Researcher: The target is a phosphoesterase from Isachenkonia alkalipeptolytica, possibly just one domain: MEILEVKNVKIAILGDSHNHLEILDQLHEENRFQGVELILHTGDMCNDGSYLEDLTGIKVIGVKGNADPVYTACESEVVLELEGYKIFLTHGHRYGVKGSNDRLFYRGKEIGADIVVFGHSHIPLTVEEENMLLLNPGSIGFPRGLSKKSYGIVTLGDNIKVDLVEMED

The starting minibinder is: QPPLRPAYDDDDYTFAYRERGRIAIIYVFDDDGNLLQMFPVRREELPAALAMEREHYLALAEAARQ

This is the structural model for those sequences.
């Protein structure tokens, strides 16, 4: 009898860190990325993601946000495939996500994404519609409204599992 | 907190940085002292990053005069 093991890939998603390097240090010191194979950074600022990669040794894929400096080498948007899932990573500012997610949703459908990962609003969001997940991890640096500093853990296996993690102040 | 060190003080923009171990944090201010930009770089990249940001802001200042 052959038992087919399902391998789960764990990724971390964060962004809108705005040079809050101390919170990134804290995430590492508290082992918040244990078992994480990849980190996605939604921008503002992509170089915060580069700092996190140097700190943790975990590969970080980041995108340019609206506040990123010209020195930033990150792409504006990334499409990647992982464990049979297509992931669209963007900061979101080009799609007006502070007002509505409609344009981003249609762009995600156009791409054929299973997951759209974005930021910009500094407010976490998890919404699934038409078999596509829209995921905003919130701001790890400077949340807005009544939200707390937050990030996401996504586990890719037979299904997509999303854990939004809030930091204690 | 590490001290804020000056880098460039141009007519329209001021550039400064703080060193923090293996990284440096770049700051750009306008003529009124408002913070326009703040981001980390590896310390060895500091001269190149400052130069590139400065060229960008100098070009912005020139374009605004035309």
């Amino acid at each position: 009898m052959e038992i087919l093991e399902v391998k789960n890939v764990k990724i971390a998603i964060l962004g809108d860190s705005h040079n809050h390097l101390e919170i990134l240090d804290q995430l590492h010191e508290e082992n918040r990325f244990q078992g994480v194979e990849l980190i996605l950074h939604t921008g503002d600022m992509c170089n915060d993601g580069s700092y996190l990669e140097d700190l943790t040794g975990i590969k970080v894929i980041g995108v340019k946000g609206n506040a990123d400096p010209v020195y930033t080498a990150c792409e504006s948007e990334v499409v990647l495939e992982l464990e049979g899932y297509k992931i669209f990573l963007t900061h979101g500012h080009r799609y007006g996500v502070k007002g509505s997610n409609d344009r981003l949703f249609y762009r995600g459908k156009e791409i054929g994404a299973d997951i759209v990962v974005f930021g910009h609003s500094h407010i976490p969001l998890t919404v699934e519609e038409e078999n596509m997940l829209l995921l905003n991890p919130g701001s790890i640096g400077f949340p807005r409204g009544l939200s707390k500093k937050s990030y996401g853990i996504v586990t890719l296996g037979d299904n997509i599992k999303v854990d939004l993690v809030e930091m204690e102040d | 907190q590490p001290p804020l060190r000056p880098a460039y003080d141009d007519d329209d923009y001021t550039f400064a940085y703080r060193e923090r171990g293996r990284i440096a944090i770049i700051y750009v201010f306008d003529d009124d002292g408002n913070l326009l930009q703040m981001f980390p770089v590896r310390r060895e990249e500091l001269p190149a990053a400052l130069a590139m940001e400065r060229e960008h802001y100098l070009a912005l200042a020139e374009a605004a005069r035309q």

All structures and effects of sequence changes here are computed, not measured.

Binder Met38 packs against target Asn19. Does p.Met38Lys favour binding or disfavour it?

Modeller: Disfavours it, by prediction. The mutant has no reliable pose; a charge may be poorly tolerated there.

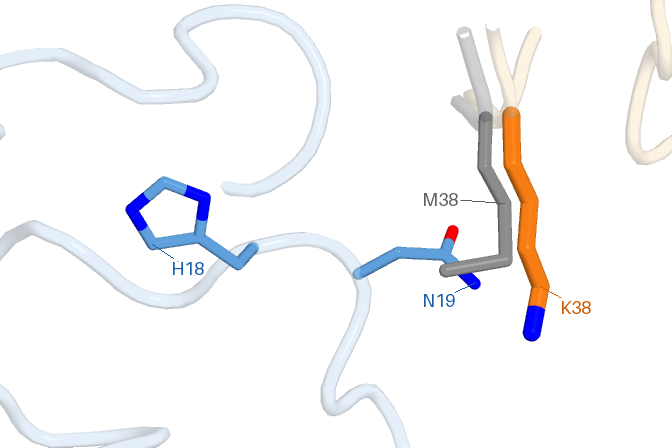
Close-up of p.Met38Lys by target His18 and Asn19, with old side chain gray, new orange and target residues blue. In every panel, a dashed line is a polar contact in that particular model; a bond that most other predictions lack is treated as absent in the text.

Researcher: Binder Glu53 hydrogen-bonds to the backbone of target Val70 and Tyr71. Is binding lower or higher after p.Glu53His?

Modeller: Predicted lower, with uncertain placement. This pose may depend on those hydrogen bonds.

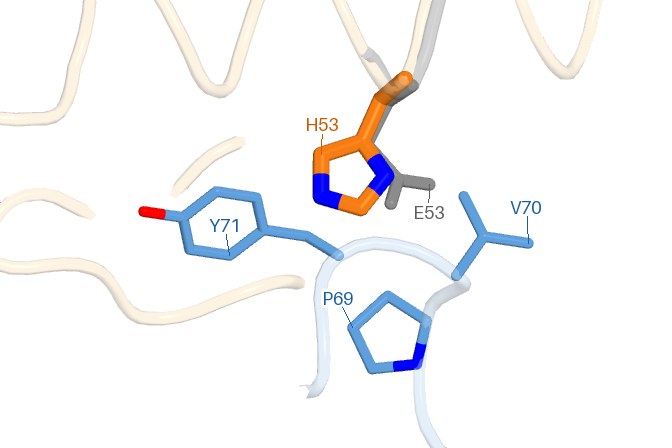
p.Glu53His overlaid on the earlier pose, by target Val70 and Tyr71.

Researcher: Binder Phe39, Glu45 and Glu53 all contact target Tyr71, and Phe39 also Pro69. Is p.Phe39Trp/p.Glu45Trp/p.Glu53Leu a stronger binder than the start?

Modeller: No, predicted weaker. No clear pose emerges. Two hydrogen-bonding glutamates are gone, and the tryptophans may crowd the site.

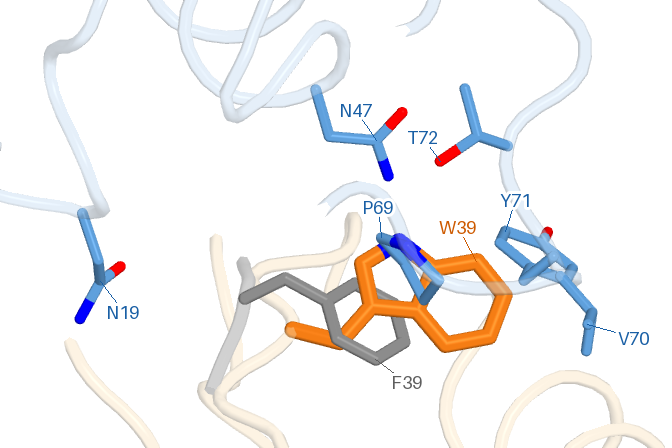
p.Phe39Trp overlaid on the earlier pose, by target Pro69 and Tyr71.

Researcher: Binder Arg20 touches target Leu21 and Asp25, Gln37 touches target Ala67 and Pro69, and Glu53 holds the same loop. Does p.Arg20Lys/p.Gln37Glu/p.Glu53Lys help or hurt?

Modeller: It is expected to hurt. Docking is uncertain, and no substitution can be singled out. The start remains the current lead.

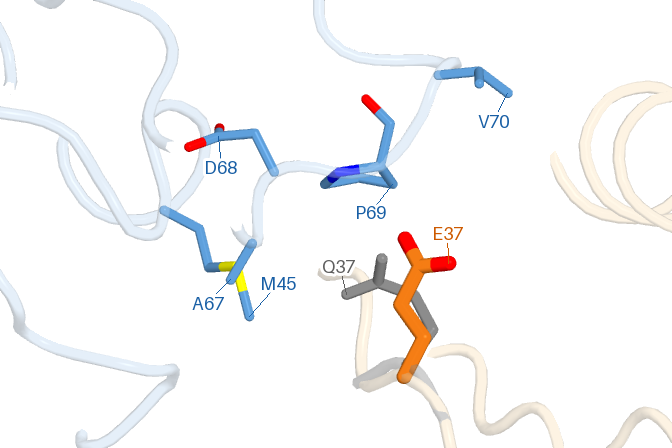
p.Gln37Glu overlaid on the earlier pose, by target Ala67 and Pro69.

Researcher: Binder Gln37 hydrogen-bonds to target Ala67's backbone. Is binding lower or higher after p.Gln37Leu?

Modeller: Predicted higher, so it is kept. Leu37 has no lasting contact, and the pose shifts. Binder Arg20 switches its salt bridge from target Asp25 to Asp54, and binder Ile23 gains target Ser50 and Asp54. Releasing the hydrogen bond may permit a better fit against that helix.

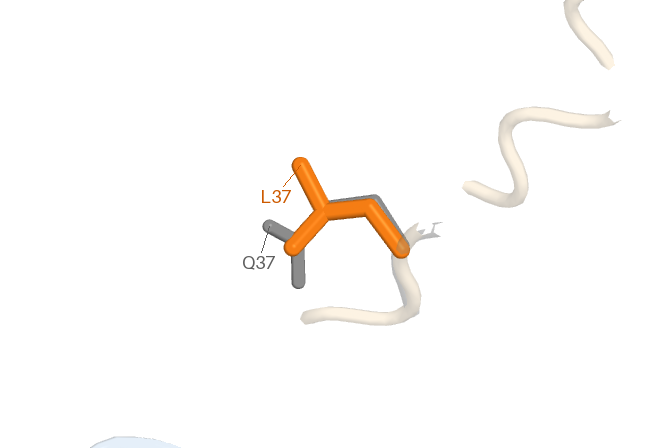
p.Gln37Leu, with the old binder overlaid on the new pose.

Researcher: Binder Met38 now grazes target Asn19 and Leu21, Met52 packs on target Val70 and Tyr71, and Glu53 grazes that tyrosine. Is p.Met38Gln/p.Met52Val/p.Glu53His stronger than the current lead?

Modeller: Yes, predicted stronger, and all three stay. Gln38 packs on target Leu21, Val52 retains target Tyr71, and His53 both packs against and hydrogen-bonds to it. Histidine may suit the shifted pose, where glutamate had little to lose, but its share is not isolated.

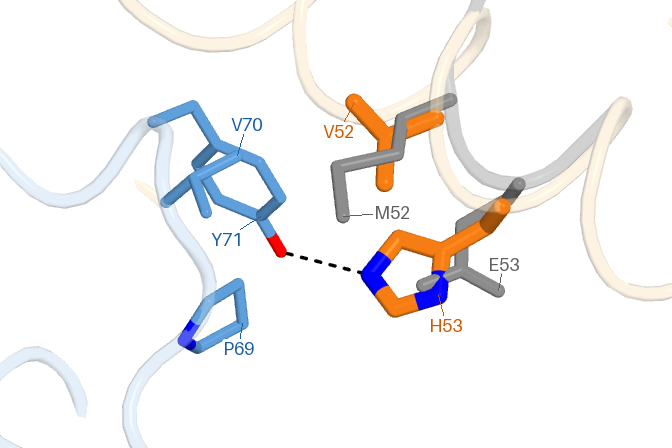
p.Met52Val and p.Glu53His by target Val70 and Tyr71.

Researcher: Binder Phe15 and Leu35 make no steady target contact. Does p.Phe15Ile/p.Leu35Gln favour binding?

Modeller: It does in the prediction, and both are retained. Neither reaches the target, though binder Glu45 trades packing on target Tyr71 for Ala73. The contacts leave the gain unexplained.

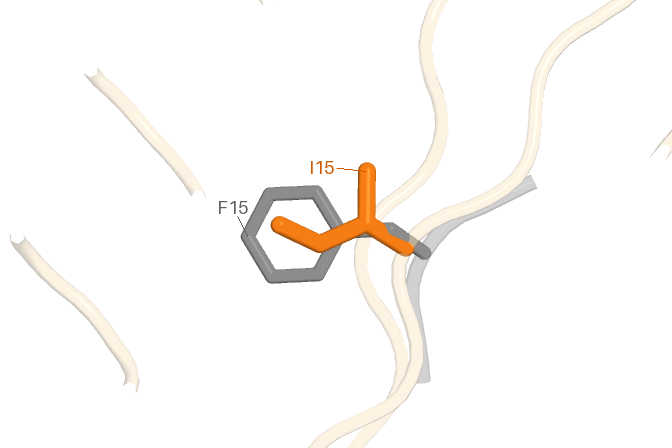
p.Phe15Ile, with no target residue nearby.

Researcher: Binder Glu19 lies off the interface, and Ala48 brushes target Tyr71. Is binding lower or higher after p.Glu19Leu/p.Ala48Glu?

Modeller: Predicted much lower. Without a dependable pose, the cause is unclear.

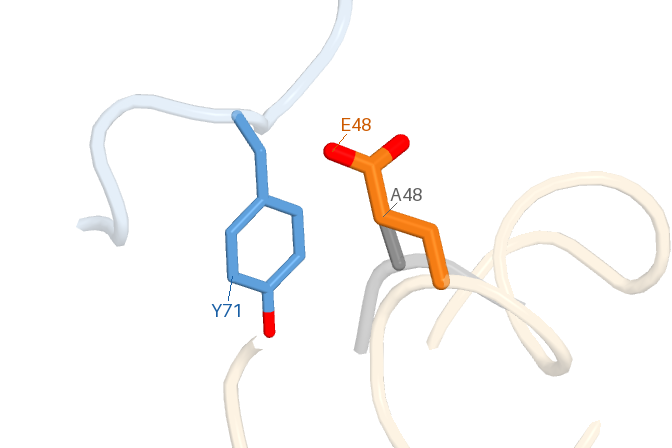
p.Ala48Glu by target Tyr71.

Researcher: Binder Gln38 hydrogen-bonds to target Glu22, while Val41 and, faintly, Ala48 touch target Tyr71. Is p.Gln38Ala/p.Val41Tyr/p.Ala48Tyr stronger?

Modeller: No, predicted far weaker, with no settled pose. Alanine cannot make that bond, and two added rings may crowd target Tyr71.

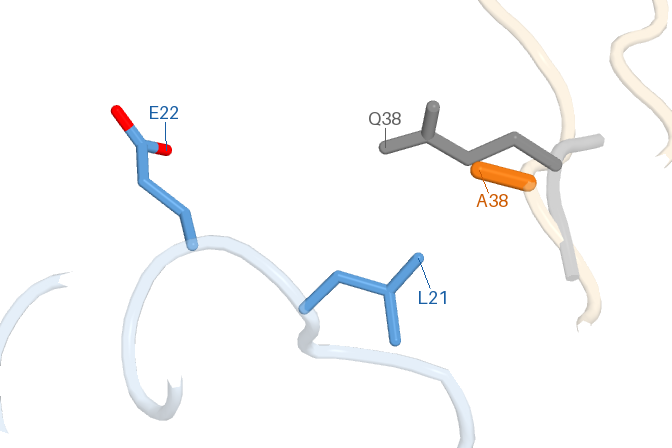
p.Gln38Ala by target Leu21 and Glu22.

Researcher: Binder Asp31 and Arg43 lack steady contacts, and Ala48 still brushes target Tyr71. Does p.Asp31Arg/p.Arg43Leu/p.Ala48Glu help or hurt?

Modeller: It is expected to help, and becomes the current lead. Glu48 packs on target Tyr71, plausibly through its longer carbon chain, and binder Arg20 gains target Tyr51. Arg31 and Leu43 stay off the interface but may contribute indirectly.

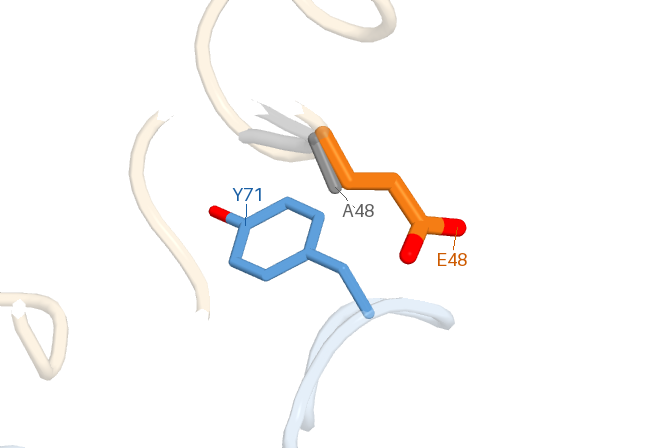
p.Ala48Glu beside target Tyr71.

Researcher: Binder Pro40 sits against target Leu21, Asn47 and Tyr51, and Glu48 against target Tyr71. Is binding lower or higher after p.Pro40Val/p.Glu48Lys?

Modeller: Predicted lower. Both keep their partners, though binder Phe39 loses target Asn19. Proline's rigidity or glutamate's charge may matter.

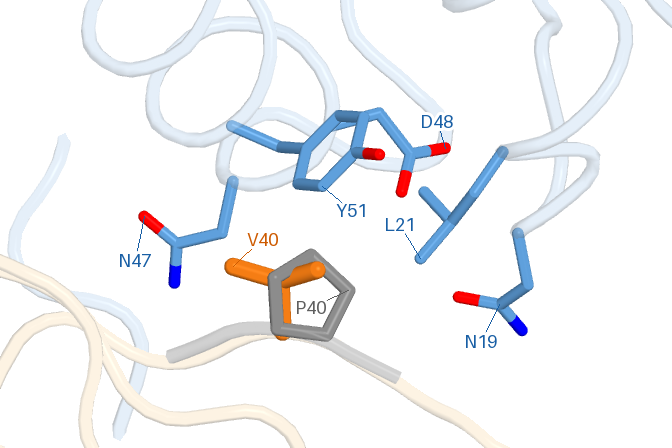
p.Pro40Val among target Leu21, Asn47 and Tyr51.

Researcher: Binder Ile23 packs on target Ser50, Tyr51 and Asp54, Arg42 hydrogen-bonds to that serine, and Val52 touches target Tyr71. Is p.Ile23Tyr/p.Arg42Tyr/p.Val52Phe stronger?

Modeller: No, predicted far weaker. Tyr23 bonds to target Ser50's backbone and Phe52 adds target Pro69 and Val70, but Tyr42 merely packs, and binder Arg20 loses target Tyr51 and Asp54. The rings may displace that salt bridge.

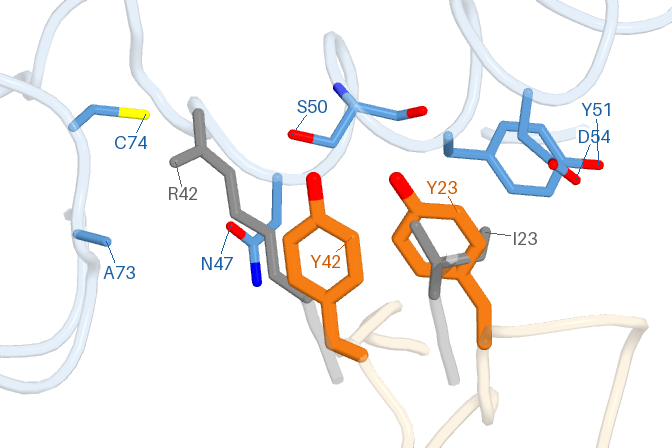
p.Ile23Tyr and p.Arg42Tyr by target Ser50, Tyr51 and Asp54.

Researcher: Binder Gln38 rests on target Leu21, and Glu48 and Ala49 on target Tyr71. Does p.Gln38Asn/p.Glu48Val/p.Ala49Tyr favour binding or disfavour it?

Modeller: Strongly disfavours it, by prediction. The shorter Asn38 only grazes target Asn19, and Val48 loses contact. Tyr49 packs on target Tyr71, perhaps dislodging binder Val41 from it. Binder Arg20's salt bridge also disappears.

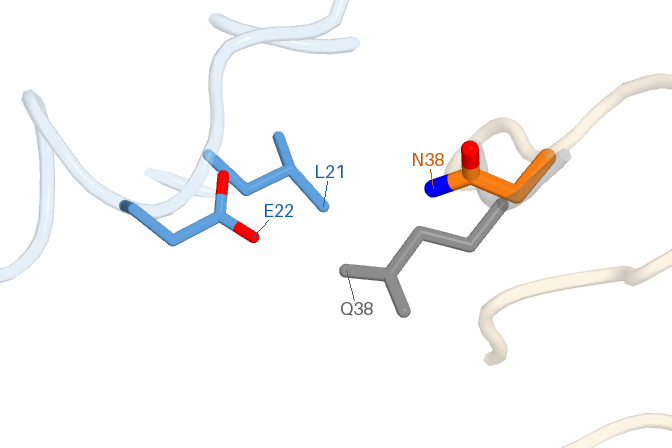
p.Gln38Asn by target Leu21 and Glu22.

Researcher: Binder Glu19 has no regular target partner. Is binding lower or higher after p.Glu19Leu alone?

Modeller: Neither; predicted essentially the same, so the current lead stands. Leu19 stays off the interface, and binder Arg20 loses its packing on target Tyr51. Both halves of p.Glu19Leu/p.Ala48Glu are thus tolerated in later backgrounds, suggesting that context matters.

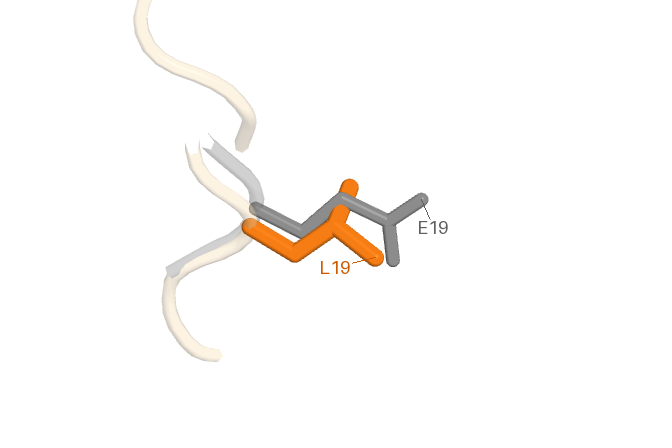
p.Glu19Leu, with no target residue nearby.

Researcher: Binder Pro6, Asp11 and Thr14 lack steady target contacts. Is p.Pro6Val/p.Asp11Pro/p.Thr14Val stronger?

Modeller: Yes, predicted stronger, and it becomes the current lead. None contacts the target, but binder Gln38 gains a hydrogen bond to target Asn19's backbone, and binder Phe39 gains target Met45 and Pro69. Valines suit strands and proline stiffens loops, so the fold may be steadier.

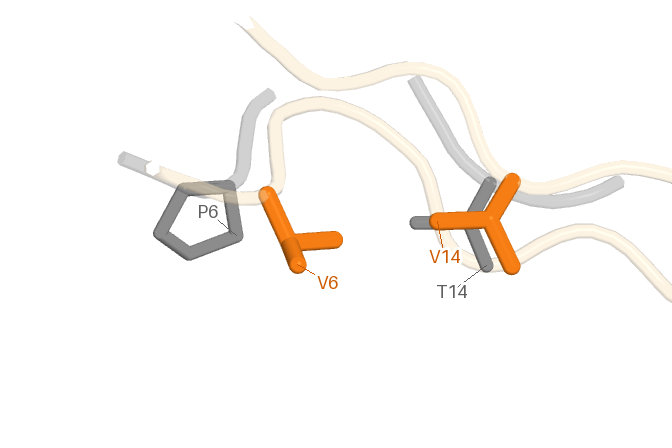
p.Pro6Val and p.Thr14Val, with no target residue nearby.

Researcher: Binder Arg20 and Ile23 both contact target Tyr51 and Asp54, and Val41 contacts target Tyr71. Does p.Arg20Lys/p.Ile23Val/p.Val41Ile help or hurt?

Modeller: It is expected to hurt considerably. Lys20 hardly reaches either partner and Val23 loses target Tyr51, while Ile41 keeps its contact. The shorter side chains probably loosen the grip on the target helix.

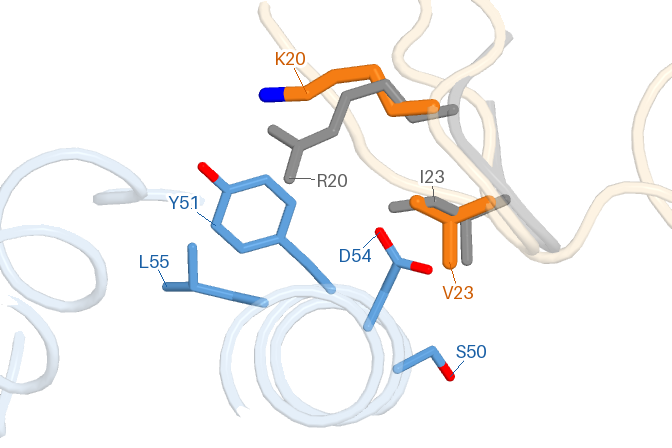
p.Ile23Val and p.Arg20Lys by target Tyr51 and Asp54.

Researcher: Binder Ile23 lies on that helix, Leu37 skims target Asn19, and Glu48 packs on target Tyr71. Is binding lower or higher after p.Ile23Phe/p.Leu37Val/p.Glu48Asp?

Modeller: Predicted much lower. Val37 and Asp48 largely lose contact. Phe23 keeps its partners, but binder Arg20 and Ile25 lose target Tyr51, and the salt bridge breaks. Again, a ring at 23 may crowd its neighbours.

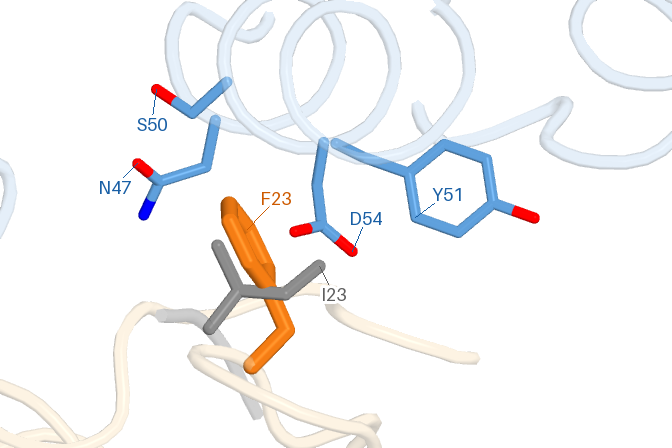
p.Ile23Phe by target Ser50, Tyr51 and Asp54.

Researcher: Binder Pro40 nestles among target Leu21, Asn47, Asp48 and Tyr51, and Arg42 hydrogen-bonds to target Ser50. Is p.Pro40Ala/p.Arg42Met stronger?

Modeller: No, predicted far weaker, with no trustworthy pose. Alanine probably underfills the site, and methionine cannot donate that bond.

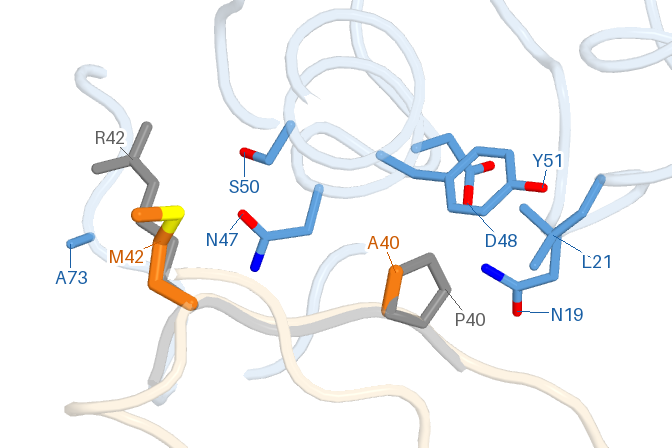
p.Pro40Ala and p.Arg42Met overlaid on the earlier pose, by target Asn47, Ser50 and Tyr51.

Researcher: Which design comes out best?

Modeller: The lead that gained p.Pro6Val/p.Asp11Pro/p.Thr14Val, with a confident interface and predicted binding far above the start: QPPLRVAYDDPDYVIAYRERGRIAIIYVFDRDGNQLLQFPVRLEELPEALAVHREHYLALAEAARQ

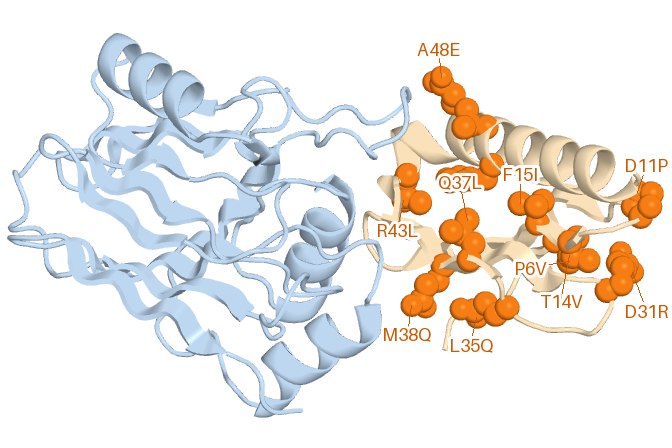
The final complex, target pale blue and binder pale orange, with changed side chains as orange spheres.

Researcher: What does this target want from a binder?

Modeller: The predictions favour covering three patches. At target Ser50, Tyr51 and Asp54, they favour long, charged Arg20 for the salt bridge, medium aliphatic Ile23 and Ile25 for packing, and Arg42 as a hydrogen-bond donor.

Around target Asn19, Leu21, Glu22 and Asn47, they favour polar Gln38, aromatic Phe39 and compact, rigid Pro40.

Target Tyr71 is best surrounded by the binder's small Val41, Ala49 and Val52, longer Glu45 and Glu48, and hydrogen-bonding His53.

The predictions discourage new bulky rings at binder positions 23, 41, 42 or 49, shorter side chains at 20, 23, 38 or 48, and replacing Pro40. These warnings come from combined substitutions, so individual blame is uncertain.